# Reshaping a nanobody against a PIN domain protein

The target was a PIN domain-containing protein from Streptomycetaceae, possibly one domain of a longer chain. Its binding site combined a helical face, rich in nonpolar side chains, with neighboring strands bearing charged residues.

Target sequence: MIGGRILDTTALTAAARGSLYMQALLSIAHQRVIPLLVPTTALSDAYADLKTDAAHALSTIVQFPLLTVAPLDEADARGAGILRANVEGEASTTAGHVAYLAAARQWPVITGDPERLRALYPDIETEALP

Starting nanobody: QVQLVETGGGLVQPGGSLKLSCAASGSNPDYDMMGWYRQAPGKQRELVATMLSDGNTLSEDSVKGRFTISRDNAKNTVYLQMNSLKPEDTAVYYCNAAELDDRIIDYWGQGTQVTVSS

The complexes described here were modeled, and every binding outcome is a prediction drawn from them. Residues are numbered sequentially along each chain, without an antibody numbering scheme.

Initially, the binder's CDR1, CDR2 and nearby framework lay along the target's helical face, from Leu20 to Arg32. CDR3 also reached the target's strand residues Arg5 and Glu127.

## Leu52Tyr + Ser53Asn

With Leu52Tyr + Ser53Asn in CDR2, the candidate was predicted to bind far more weakly than the starting design. Leu52 had rested against target Ile28, and Ser53 had hydrogen-bonded to target Gln31. No reliable binding arrangement emerged, and neither swap could be blamed separately.

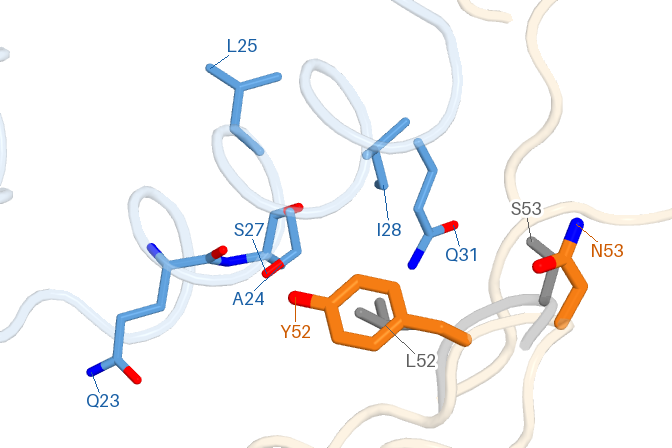
Leu52Tyr + Ser53Asn is overlaid on the earlier pose near target Ile28 and Gln31, with old side chains gray, new ones orange and target residues blue. Throughout, dashed lines are the polar contacts of just the one model drawn; the text goes by what most predictions agree on, which may be fewer bonds.

## Leu58Tyr

Leu58Tyr alone made predicted binding far weaker. This CDR2 leucine had nestled among target Leu20, Gln23 and Ala24, whereas the candidate could not be placed with confidence. A rigid aromatic ring may have been too bulky so close to the helix.

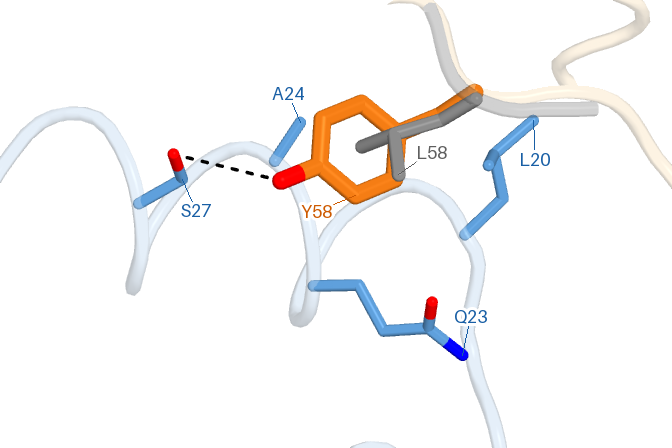
Leu58Tyr is shown beside target Leu20, Gln23 and Ala24.

## Leu52Gln

The Leu52Gln candidate was also predicted to bind far more weakly. Its position on the target was uncertain, but a polar amide was plausibly a poor substitute for leucine against the hydrocarbon side chain of target Ile28.

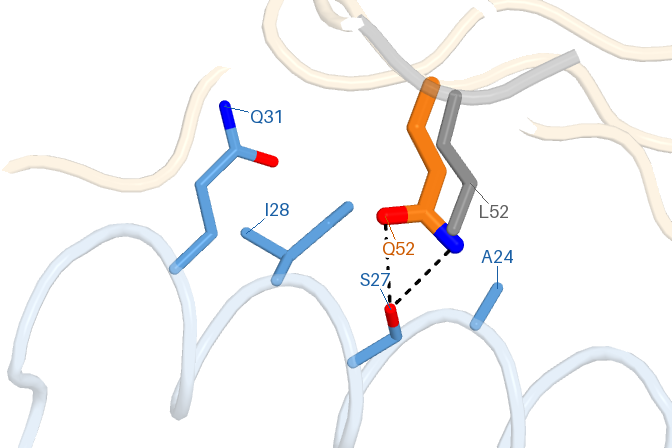
Leu52Gln appears with target Ser27, Ile28 and Gln31.

## Asp32Glu + Thr50Val

Predicted binding fell sharply with Asp32Glu + Thr50Val. Asp32 in CDR1 had lain against target Ile28 and formed a salt bridge with target Arg32, while Thr50 in CDR2 only grazed target Ala24. Glutamate preserved the charge on a longer arm, but without a dependable pose the cause remained unclear.

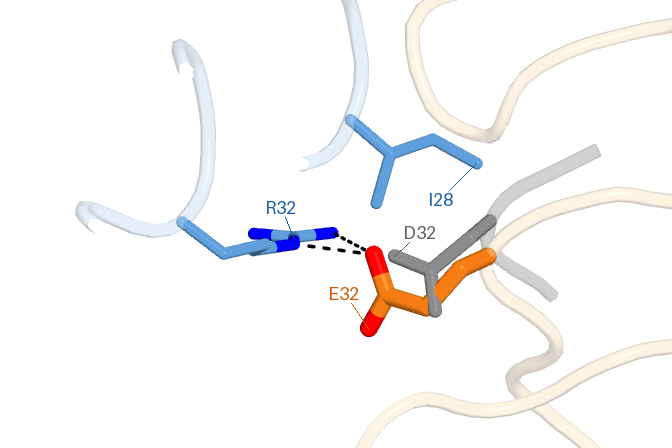
Asp32Glu is drawn next to target Ile28 and Arg32.

## Leu58Phe + Ile104Pro

Leu58Phe + Ile104Pro gave a candidate expected to bind far more weakly. It had no trustworthy pose. Phenylalanine may have crowded the helix, as suspected for tyrosine, while proline could have distorted CDR3 where Ile104 had leaned on target Glu127.

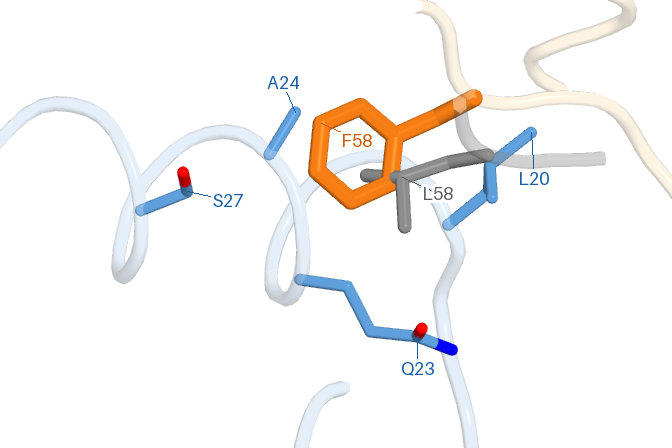
Leu58Phe is shown with target Leu20, Gln23 and Ala24.

## Asp32Gly + Leu58Pro

The combination Asp32Gly + Leu58Pro was predicted to bind far more weakly, leaving the starting nanobody as the best design so far. Glycine removed the charge that had paired with target Arg32, and proline restricted the backbone where leucine had met the helix. Either could explain why no convincing complex emerged.

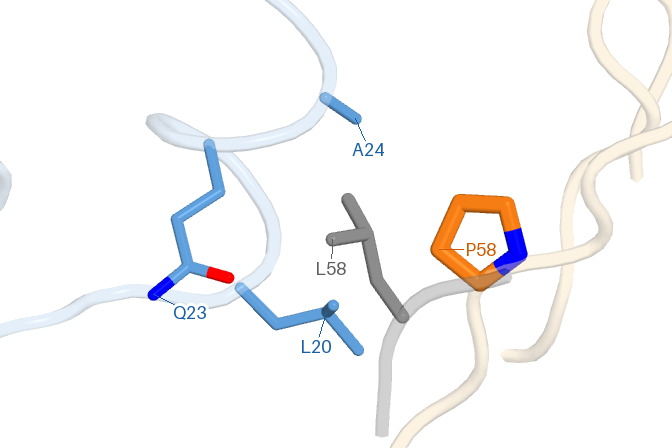
Leu58Pro appears alongside target Leu20, Gln23 and Ala24.

## Leu100Trp + Asp101Gly

Carrying Leu100Trp + Asp101Gly in CDR3, the nanobody was predicted to bind more tightly and became the best design so far. Like leucine, Trp100 lay against target Leu25, Ile28 and Ile34 and made a backbone hydrogen bond to target Arg32. Gly101 retained the backbone hydrogen bond to target Arg5.

With the partners unchanged, the contacts alone did not explain the gain. The larger indole may have filled the nonpolar patch better, or glycine may have eased the loop's turn.

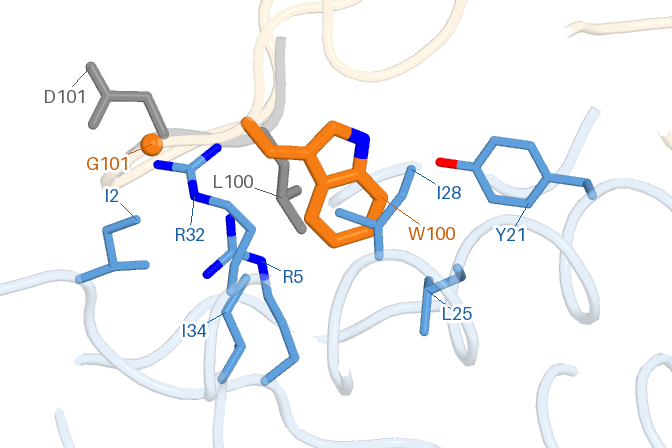
Leu100Trp + Asp101Gly is shown among target Arg5, Leu25, Ile28, Arg32 and Ile34.

## Asp32Ser + Asp102Phe

Adding Asp32Ser + Asp102Phe weakened predicted binding, and both swaps were dropped. Ser32 still touched target Ile28 but exchanged the salt bridge to target Arg32 for a hydrogen bond. Binder Asp30 picked up a salt bridge to that arginine, perhaps an incomplete replacement. In CDR3, Phe102 only brushed the target, as the aspartate had.

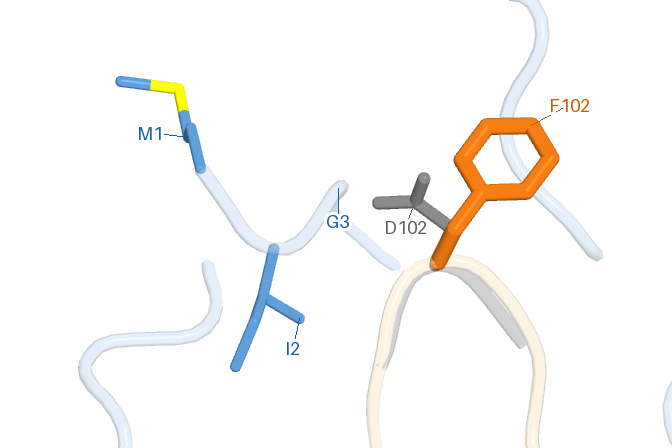
Asp102Phe is drawn near target Met1, Ile2 and Gly3.

## Ala98Leu

The single swap Ala98Leu yielded a candidate predicted to bind more tightly, and it was carried forward. This CDR3 alanine had made no consistent contact, whereas leucine reached target Tyr21, probably burying more of its ring. Binder Met33 shifted from target Ile28 to Tyr21 and Ala24, and binder Trp100 gained contact with target Arg5, so some benefit may have come from neighbors resettling.

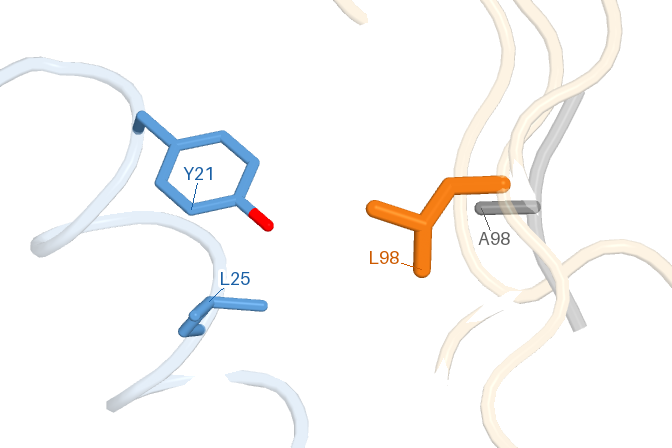
Ala98Leu appears with target Tyr21 and Leu25.

## Asp102Tyr + Ile104Leu

Predicted binding tightened with Asp102Tyr + Ile104Leu, and both swaps joined the best design so far. Tyr102 kept a backbone hydrogen bond to target Arg5 that the aspartate had by then formed. Leu104 kept the packing and backbone hydrogen bond with target Glu127 but lost contact with target Leu25.

Elsewhere, binder Trp100 gained a hydrogen bond to target Glu127, while binder Met33 and Glu60 regained target Ile28 and Leu20, respectively. The gain may thus have reflected better seating of the whole interface, though neither swap was isolated.

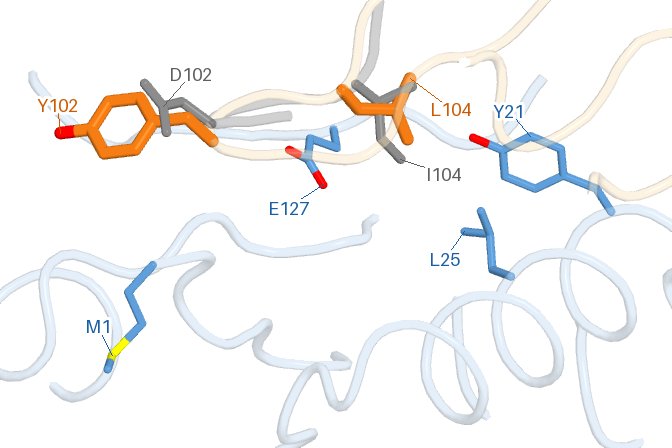
Asp102Tyr + Ile104Leu is shown with target Met1, Tyr21, Leu25 and Glu127.

## Leu58Lys + Gly101Tyr

The Leu58Lys + Gly101Tyr candidate was predicted to bind more weakly than the best design so far. Lys58 held on to target Leu20 and Gln23 but lost Ala24. Tyr101 settled against target Arg32 and Ile34, yet binder positions 101 and 102 lost their backbone hydrogen bonds to target Arg5, which bonded to Trp100's backbone instead. Replacing glycine may have shifted the loop unfavorably.

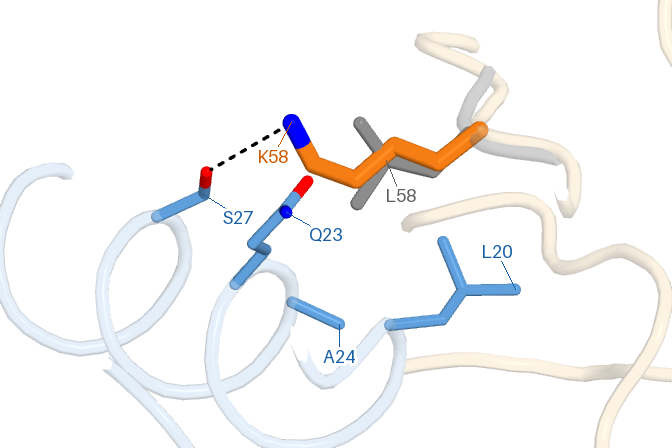
Leu58Lys is drawn beside target Leu20, Gln23 and Ala24.

## Leu104Val

On its own, Leu104Val led to weaker predicted binding and was not kept. Valine still touched target Glu127, but the backbone hydrogen bond disappeared. Branching near the backbone was unlikely to be the whole cause, since isoleucine had supported that bond. Valine's shorter reach may have mattered more.

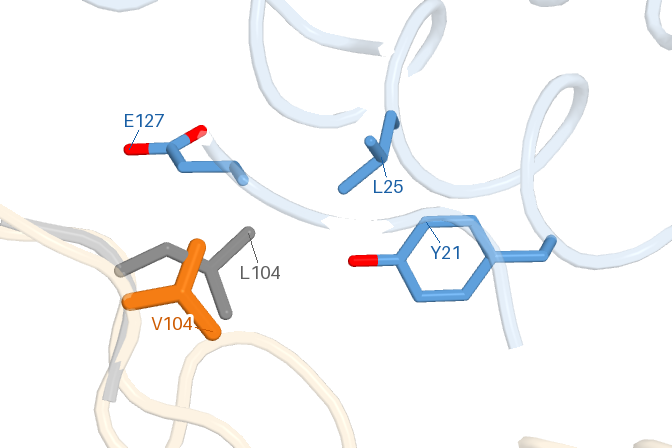
Leu104Val appears near target Tyr21, Leu25 and Glu127.

## Leu52Thr + Tyr102Ala

With Leu52Thr + Tyr102Ala, the nanobody was expected to bind more weakly, so the pair was discarded. Thr52 remained against target Ile28, though with less nonpolar surface to offer. Ala102 lost the backbone hydrogen bond to target Arg5, and binder Asp32 lost its packing against target Arg32. Either smaller side chain could have loosened the fit.

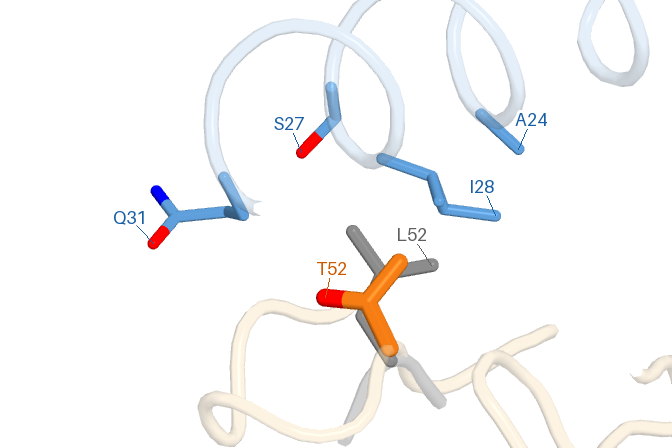
Leu52Thr is shown next to target Ser27, Ile28 and Gln31.

## Met33Ala + Trp100Leu

Met33Ala + Trp100Leu lowered predicted affinity relative to the best design so far. Met33 in CDR1 had spanned target Tyr21 and Ile28, whereas alanine scarcely reached Ile28. Leu100 retained target Leu25, Ile28 and Ile34, but lacked tryptophan's contacts with Arg5, Ala29 and Ile110 and its hydrogen bond to Glu127. Binder Tyr102 also lost its bond to target Arg5. Together, the swaps probably left the interface underfilled.

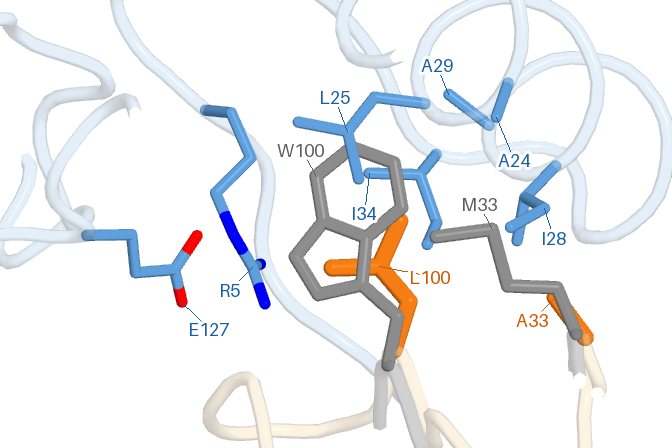
Met33Ala + Trp100Leu is drawn among target Leu25, Ile28, Ile34 and Glu127.

## Met33Ser + Trp100Leu

The related pair Met33Ser + Trp100Leu was likewise predicted to bind more weakly and was set aside. Ser33 only skimmed target Ile28. Leu100 reached target Arg5 and Ile110 this time, but lacked the hydrogen bonds to Arg32 and Glu127, and binder Tyr102 again lost its bond to Arg5. Because both candidates changed both positions, tryptophan's own contribution remained unresolved.

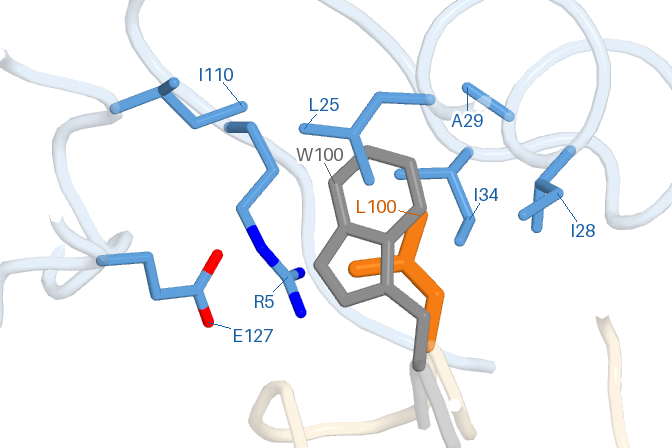
Trp100Leu appears with target Arg5, Leu25, Ile28, Ile34 and Ile110.

## Ser59Ile

Ser59Ile left predicted binding essentially unchanged and was not adopted. Both side chains at this CDR2 position made only glancing contact with target Leu20, suggesting a peripheral role. Binder Glu60 lost its contact with that leucine at no evident cost.

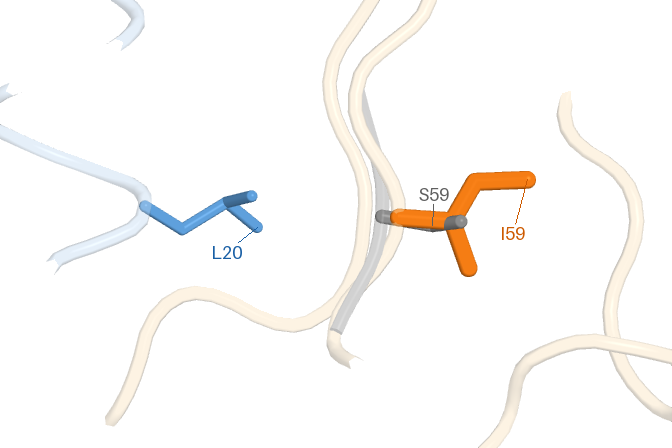
Ser59Ile is shown near target Leu20.

## Leu58Asn + Leu104Glu

The Leu58Asn + Leu104Glu candidate was predicted to bind about as tightly as the best design so far, which stayed in place. Asn58 kept target Leu20, lost Ala24 and hydrogen-bonded to Gln23. Glu104 preserved the packing and backbone bond with target Glu127 and added a hydrogen bond to target Tyr21, but brought its negative charge close to Glu127. The new bonds may have offset this repulsion and the packing lost by binder Met33, Asp54 and Glu60.

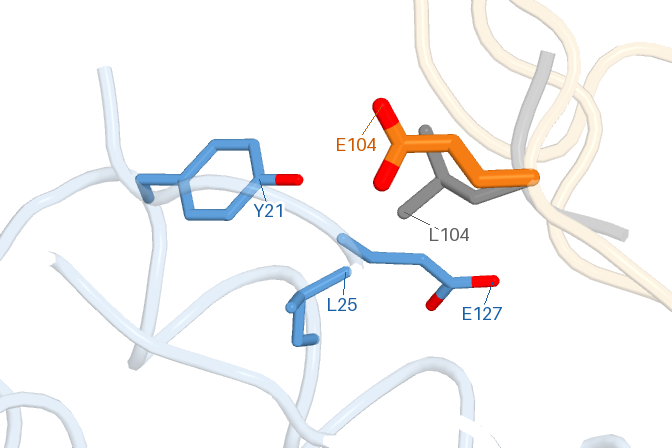
Leu104Glu is drawn beside target Tyr21, Leu25 and Glu127.

## Ala98Leu + Leu100Trp + Asp101Gly + Asp102Tyr + Ile104Leu

The best design overall carried these swaps, all in CDR3. It was predicted to bind far more tightly than the starting nanobody, with a confidently modeled interface.

Final sequence: QVQLVETGGGLVQPGGSLKLSCAASGSNPDYDMMGWYRQAPGKQRELVATMLSDGNTLSEDSVKGRFTISRDNAKNTVYLQMNSLKPEDTAVYYCNALEWGYRLIDYWGQGTQVTVSS

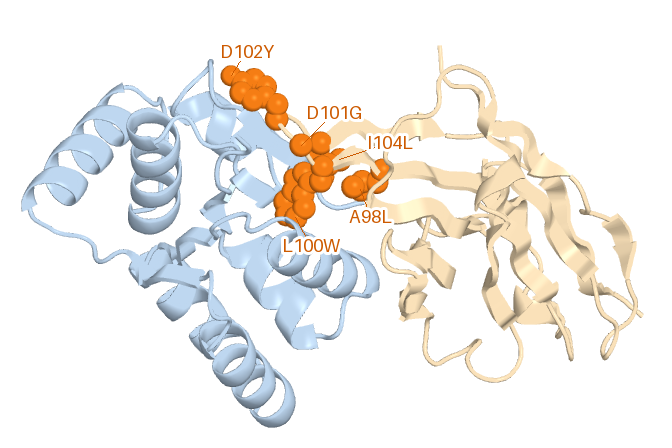
The final complex is shown with the target pale blue, the binder pale orange and the side chains that differ from the start as orange spheres.

## What the target asks of a binder

The predictions favored nonpolar coverage of the helical face: binder Leu98 on target Tyr21, Met33 across Tyr21 and Ile28, Leu52 on Ile28, and Leu58 near Leu20 and Ala24. The favored CDR3 placed a large aromatic residue, Trp100, against target Leu25, Ile28 and Ile34, within hydrogen-bonding reach of Glu127.

Polar contacts surrounded this core. Binder Asp32 and Arg103 formed salt bridges with target Arg32 and Glu125, respectively, and binder Ser53 and Asp54 hydrogen-bonded to target Gln31. Backbone bonds tied binder Gly101 and Tyr102 to target Arg5, and binder Leu104 to target Glu127.

Single swaps argued most clearly against glutamine at binder position 52, tyrosine at 58 and valine at 104. Paired swaps added caution about shrinking 33 and 100 together, enlarging 101, replacing Asp32 or introducing proline at 58 or 104. Polar side chains at 58 and 104 were tolerated together when they found hydrogen-bond partners, but brought no predicted gain.